Side-chain changes in a minibinder against a Ciona savignyi ADF-H domain protein

The target is an ADF-H domain-containing protein from Ciona savignyi.

Target sequence: MSANDAPLTGMELEMCTVDPKLLEISKKFRFRREKTTAAVTIKIQGETIVVDEEFDDITVEELAEELPDHSPRYMLYSYVLKHSDGRISYPLCFLSYSPEGCQLKNTVKFAGCRNALVKALGCGKVFSFRDKETLTEDWLKSQLSFFK

Starting binder sequence: MPRIERLAREVQEVAEELFLEGKMDGRLLLEVGESIIRDMGEYSEEEIREFLRRLAELYREFARRNQ

Backbone model:
Amino acid sequence: MSANDAPLTGMELEMCTVDPKLLEISKKFRFRREKTTAAVTIKIQGETIVVDEEFDDITVEELAEELPDHSPRYMLYSYVLKHSDGRISYPLCFLSYSPEGCQLKNTVKFAGCRNALVKALGCGKVFSFRDKETLTEDWLKSQLSFFK
Amino acid sequence: MPRIERLAREVQEVAEELFLEGKMDGRLLLEVGESIIRDMGEYSEEEIREFLRRLAELYREFARRNQ
Repeated sequence: MSANDAPLTGMELEMCTVDPKLLEISKKFRFRREKTTAAVTIKIQGETIVVDEEFDDITVEELAEELPDHSPRYMLYSYVLKHSDGRISYPLCFLSYSPEGCQLKNTVKFAGCRNALVKALGCGKVFSFRDKETLTEDWLKSQLSFFK
Repeated sequence: MPRIERLAREVQEVAEELFLEGKMDGRLLLEVGESIIRDMGEYSEEEIREFLRRLAELYREFARRNQ
């Protein structure tokens, strides 16, 4: 076993533990060099925050279609933002989806873990919504306009 | 306000299990409660303040009884 094969451990948060695979994927997203979109959906399974599904080349509206009707999800989304002056940027967005119809206990867990998770993943652009229909490209651009 | 009172009691009831497991405290409860009521999008700032005031009272009552 090489010296670089040390086992990964999860990260403890107040209410949940972060699965090591999620920590690795978030690192890949932060240092991503591709000029395309990518996403990962994230869920709480028992007491552990885990990767749900990974996507390449996915639009905002396509990502919205992947969200379950009555289960919350966090998301990392690497977006391609074309600015009005012609600049192109690649913001990494943390999205938090908390739909109606969930058991309140699940809603409390998601809200309780969110800020600690955002800090653990190193994300600076955090946006929340309740309805899948809210997640559109226009909405995301509007949210991002406050970050110059 | 009956719907503010009901929401605060529901959130506190869920939080009591987490508090007994050592996974909740008063600071986190208010942060969580504020996030939930704001995400619902149907309450004024005055209603949100009243909700948070009531949630804090319910937590303190719970904490005294479970010392």

All structures and outcomes here are computed predictions, not assay measurements.

Carrying V14A and E17D, the binder is predicted to bind better than the starting design. Both changes shorten side chains in its first helix. Val14 packs against target Leu104, Lys105 and Val108, whereas Ala14 touches only Leu104 and Lys105. Asp17 preserves the salt bridge that Glu17 makes with target Lys105. Shorter side chains may let the helices sit closer, although neither change can be credited separately. This variant becomes the working design.

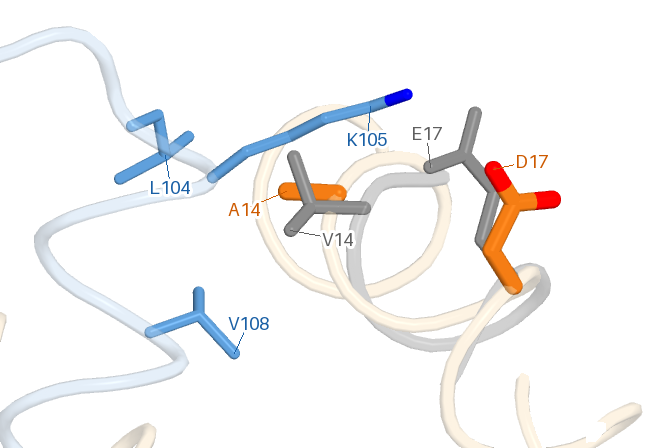
V14A and E17D beside target Leu104, Lys105 and Val108, with the old binder overlaid on the new pose, old side chains in gray, new ones in orange and target residues in blue. The close-ups each come from a single predicted structure, whose polar contacts are dashed; the description keeps to bonds found in a majority of the models.

With A14Q and A15K, the binder's predicted engagement with the target fades. Gln14 trades alanine's packing for a hydrogen bond to the backbone of target Lys105 and contact with Val108. Binder position 15, which only grazes target Val108 as alanine, reaches target Met15 as lysine. The binder adopts a different pose, suggesting that the original one cannot accommodate both longer side chains. Neither is retained.

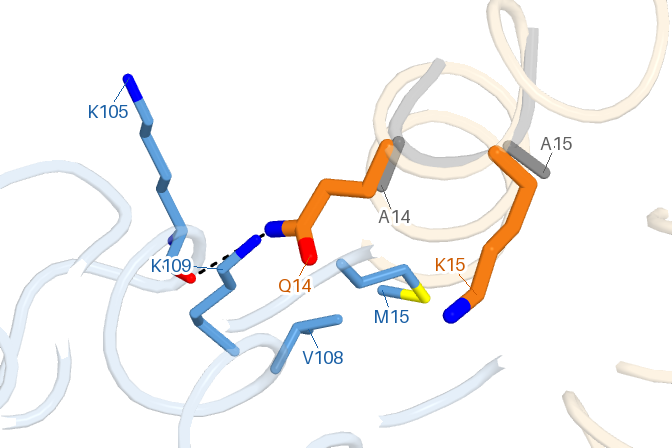
A14Q and A15K near target Met15, Lys105, Val108 and Lys109, with the old binder overlaid on the new pose.

Should the binder carry A14H and K23M, its predicted affinity falls sharply. Histidine puts a ring where Ala14 meets target Leu104 and Lys105. Methionine removes the charge of Lys23, a binder loop residue that lies against target Met15 and pairs with Glu47. Crowding and a lost salt bridge are both plausible causes, but the complex cannot be placed reliably enough to assign new contacts. The working design stands.

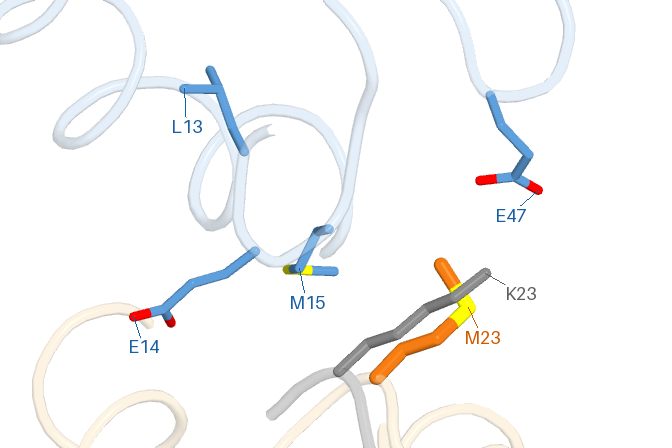
K23M near target Leu13, Glu14, Met15 and Glu47.

For the D25E and A63L variant, we expect weaker binding than for the working design. In the binder's loop, Asp25 brushes target Leu13, while the longer Glu25 brings its negative charge close to target Glu14. Position 63, in the binder's third helix, makes no lasting contact as either residue. Repulsion may contribute, outweighing a new contact between binder Leu28 and target Met15. Both changes are dropped.

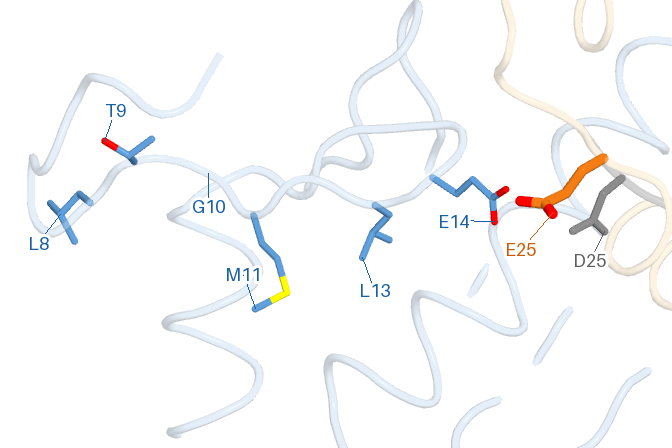
D25E beside the target segment that includes Leu8, Met11, Leu13 and Glu14.

Carrying E10Y and R27Y, the binder is predicted to bind worse than the working design. Position 10, in its first helix, only skims target Leu104 before and after, and position 27, in its second, stays out of steady contact. The tyrosines add no evident packing, and the contacts do not explain the decline. Neither is kept.

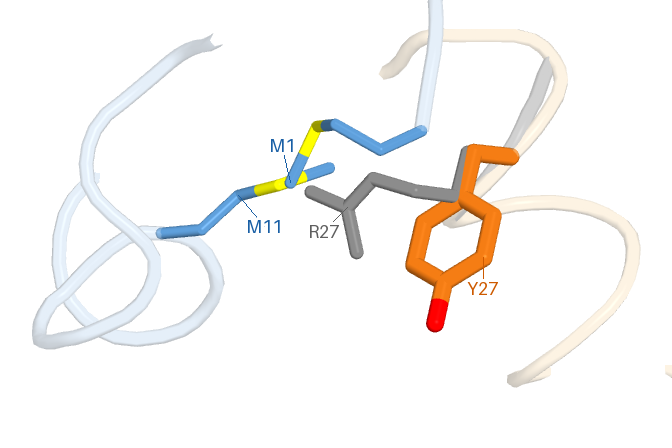
R27Y with target Met1 and Met11, the old binder overlaid on the new pose.

The D25A and V32M variant's modelled engagement with the target fades markedly. Ala25 grazes target Glu12 instead of Leu13. In the binder's second helix, Met32 keeps valine's contacts with target Val108 and Ala111 and extends to Gly112, while binder Lys23 gains packing on target Glu47. Methionine may be too long for this shallow helical surface, or removing Asp25 may unsettle the loop. The pair is discarded.

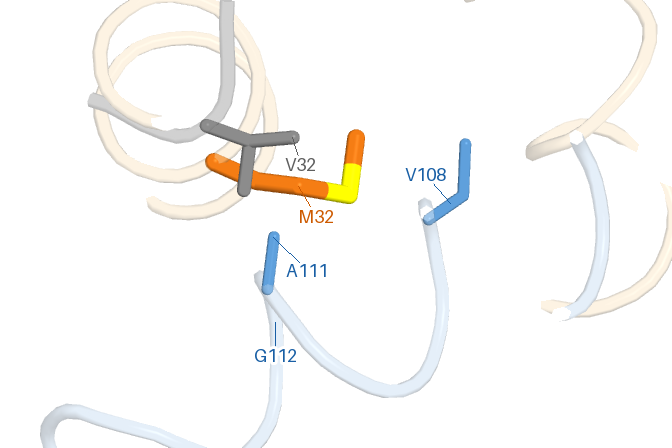
V32M against target Val108, Ala111 and Gly112.

Should the binder carry A63I, its affinity is expected to hold steady. Neither alanine nor isoleucine at this third-helix position contacts the target consistently. This tolerance suggests, without proving, that D25E accounts for the earlier decline of the D25E and A63L pair. The working design keeps Ala63.

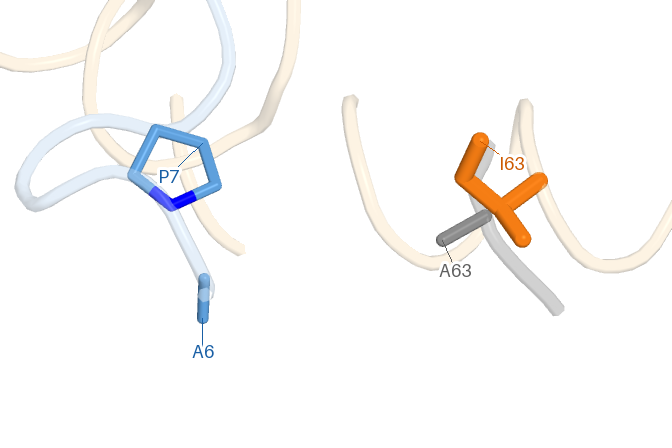
A63I with target Ala6 and Pro7.

For the M24V and E31A variant, we expect binding to be weaker than the working design's. In the loop, Met24 lightly touches target Leu13, Met15 and Val108, whereas Val24 packs on Met15 alone, as binder Leu28 now also does. In the second helix, Ala31 gives up glutamate's marginal contact with target Asn115. The shorter side chains may cover too little of the target, though their effects cannot be separated. Both are set aside.

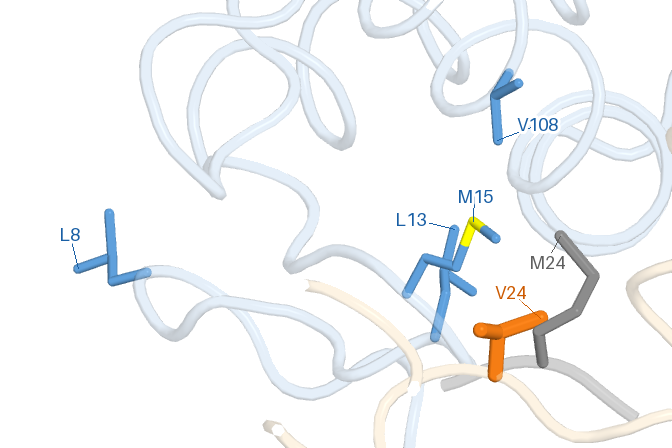
M24V near target Leu8, Leu13, Met15 and Val108.

Carrying D25H and D39R, the binder is predicted to bind far worse than the working design. His25 loses touch with the target. Asp39, in the second helix, rests against target Arg130, whereas Arg39 hydrogen-bonds to Ser98 and brings its positive charge near Arg114. The pose shifts, and binder Ser35 loses its hydrogen bond to that same Arg114. Reversing the charge beside these arginines is a likely cause, although His25 may contribute. Both aspartates stay.

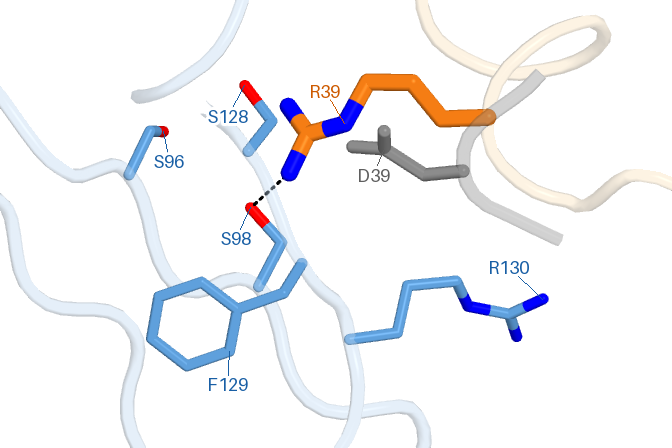
D39R near target Ser96, Ser98, Ser128, Phe129 and Arg130.

The A15D variant's predicted engagement with the target drops steeply. Binder Ala15, in the first helix, has only slight contact with target Val108, but Asp15 presses against it. A carboxylate against a hydrocarbon side chain probably sheds water without finding a polar partner. Together with the lysine variant, this suggests that the position suits a small, uncharged residue. Ala15 remains.

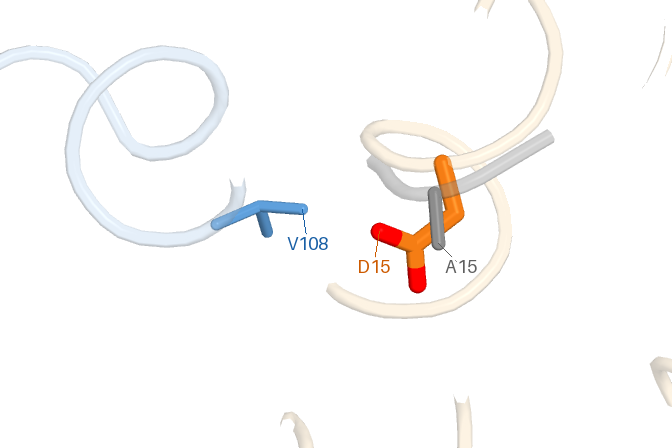
A15D against target Val108.

Should the binder carry G22Y, its computed affinity falls. Gly22, in the loop, only brushes target Leu13. Tyr22 packs against target Met15 and Glu47 and hydrogen-bonds to the latter, and binder Leu18 gains contact with target Lys109. However, binder Lys23 loses its salt bridge with Glu47. The tyrosine appears to displace a more useful interaction, and the loop may also need glycine's flexibility. Gly22 is kept.

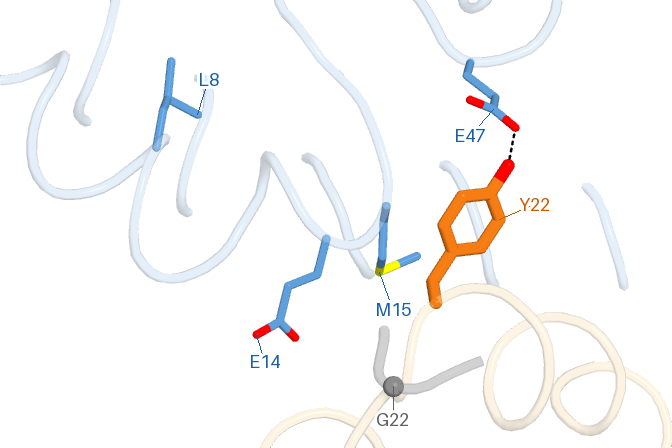
G22Y near target Leu8, Glu14, Met15 and Glu47.

For the L18F and V32A variant, we expect stronger binding than for the working design. In the first helix, Leu18 packs only on target Met15, while Phe18 also reaches Lys105, Val108 and Lys109. Ala32 withdraws from target Val108 but keeps Ala111. Binder Met24 now packs on Val108 and binder Leu28 on Met15, although Ala14 loses target Lys105. The ring plausibly fills a hydrophobic space lined partly by the lysines' carbon chains, with the smaller Ala32 making room. The pair enters the working design, with its individual contributions unresolved.

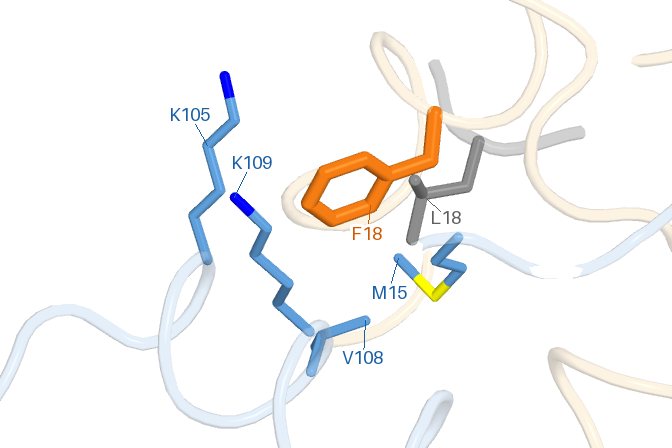
L18F among target Met15, Lys105, Val108 and Lys109.

Carrying D25L and D39Y, the binder is predicted to bind much worse than the working design. These changes remove aspartates that rest on target Leu13 and Arg130, respectively, and no reliable binding pose emerges. Every design replacing either aspartate has fared worse, which suggests that short acidic residues suit these sites, although each replacement comes with a second change. The working design is unaltered.

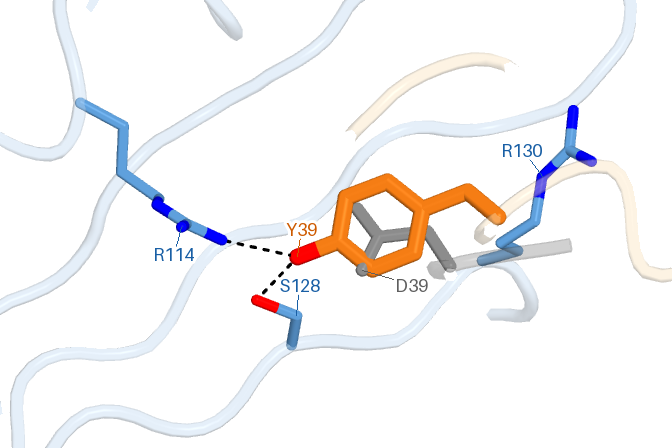
D39Y near target Arg114, Ser128 and Arg130.

The V11N variant's engagement with the target is predicted to remain steady. Both valine and asparagine at this first-helix position only skirt target Leu104 and Val108. The site is probably peripheral enough to tolerate a polar group of similar size. Val11 is retained.

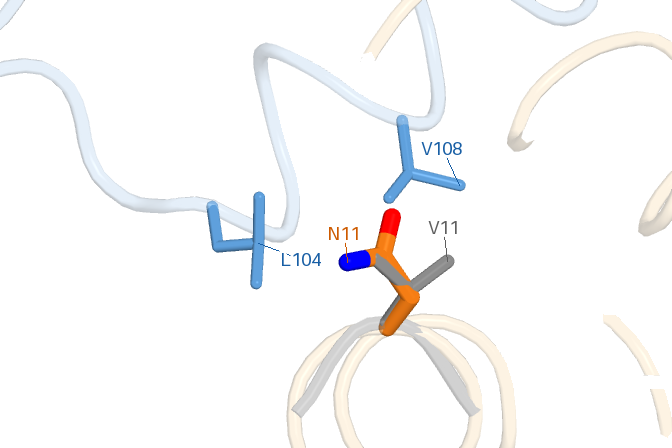
V11N near target Leu104 and Val108.

Should the binder carry E10M and F18Y, its expected affinity stays about the same. Met10 turns a glancing contact with target Leu104 into packing. Tyr18 keeps the phenylalanine's contacts and adds a hydrogen bond to the backbone of target Lys105. Meanwhile, binder Asp25 approaches the like charge of target Glu14, and binder Glu31 loses a hydrogen bond to target Asn115. Gains and losses may cancel, and neither change is adopted.

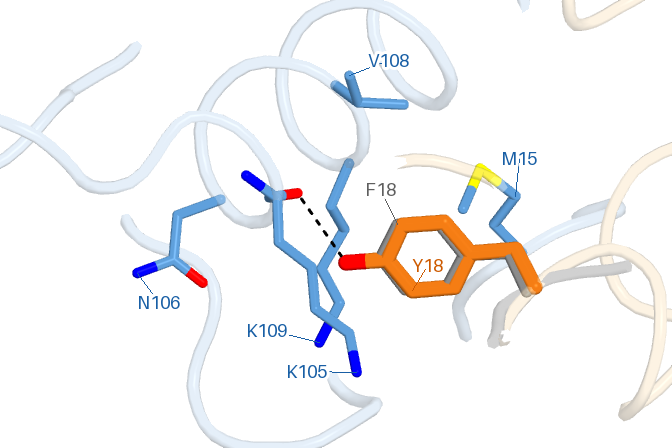
F18Y among target Met15, Lys105, Asn106, Val108 and Lys109.

For the I36N variant, we expect far weaker binding than for the working design. Ile36, in the second helix, packs against target Thr107, Val108 and Ala111, while Asn36 offers only a hydrogen bond to Thr107. Binder Phe18 and Met24 also lose target Val108, and binder Leu28 loses Gly112. Binder Val11, Ala14 and Lys23 gain packing on target Leu104, Lys105 and Glu47, respectively, but this does not compensate. Isoleucine appears to anchor the hydrophobic center of the interface, and it stays.

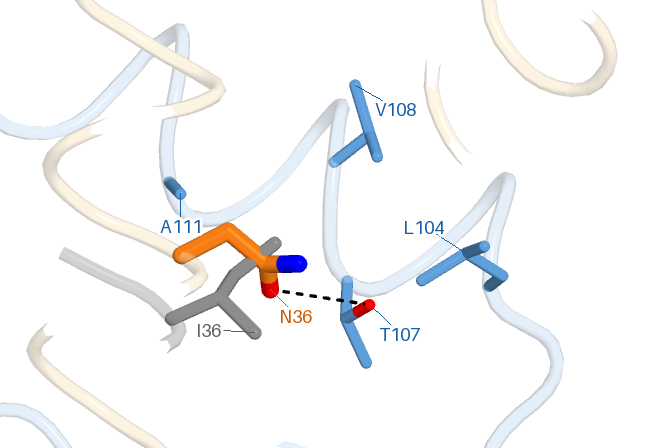
I36N near target Leu104, Thr107, Val108 and Ala111.

Carrying K23F, the binder is predicted to bind worse than the working design. Phe23 lies against target Glu47 but lacks the loop lysine's salt bridge to it and its packing on Met15. A new salt bridge between binder Asp39 and target Arg114 does not offset the loss. As with the methionine variant, the result is consistent with Glu47 favoring a positive partner. Lys23 is kept.

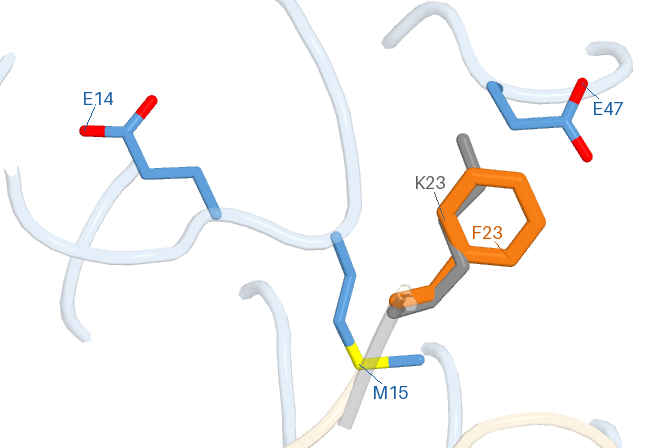
K23F near target Glu14, Met15 and Glu47.

The S35N variant's modelled engagement with the target intensifies. Ser35, in the second helix, hydrogen-bonds to target Arg114. Asn35 keeps that bond, adds others to target Asn115 and the backbone of Ala111, and packs against Ala111 and Arg114. Binder Asp39 also forms a salt bridge with Arg114. The amide can both donate and accept hydrogen bonds, which probably lets it link polar groups beyond serine's reach. The change is carried forward.

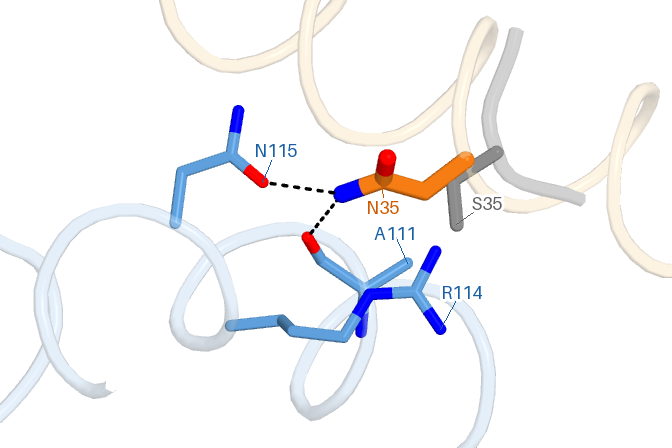
S35N beside target Ala111, Arg114 and Asn115.

The best design overall combines V14A, E17D, L18F, V32A and S35N. It is predicted to bind far better than the starting design, with a confidently modelled interface.

Final binder sequence: MPRIERLAREVQEAAEDFFLEGKMDGRLLLEAGENIIRDMGEYSEEEIREFLRRLAELYREFARRNQ

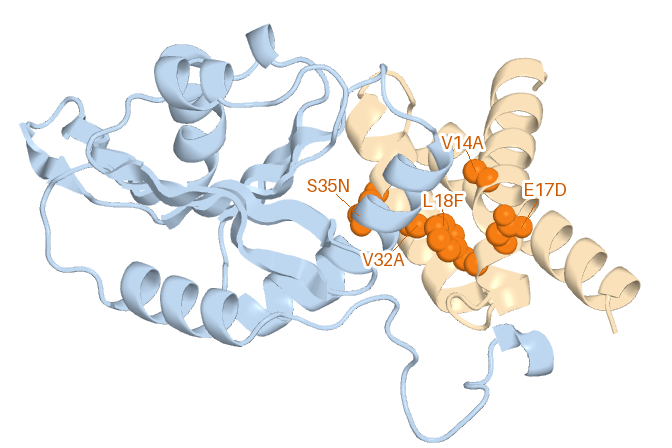
The final complex, with the target in pale blue, the binder in pale orange and side chains that differ from the start as orange spheres.

The predictions favor a binder that covers target Met15 and the helix face around Val108 with closely fitted nonpolar side chains. On the binder, this means an aromatic ring at 18 and isoleucine at 36, supported by Met24, with small residues at 14, 15 and 32. The preferences at 14, 18, 24 and 32 rest on paired changes and are less certain.

Around this center, the predictions favor matched polar partners: binder Asp17 for target Lys105, Lys23 for Glu47, Asn35 for Ala111, Arg114 and Asn115, and Asp39 for Arg114, Ser128 and Arg130. The binder's loop fares best with Gly22 and Asp25, while changes at 10, 11, 27 and 63 bring no gain. The features to avoid are charged or polar replacements at 15 and 36 against target Val108, loop changes that break the Glu47 salt bridge, and probably bulk at 14 or 32 and positive charge beside the target's arginines.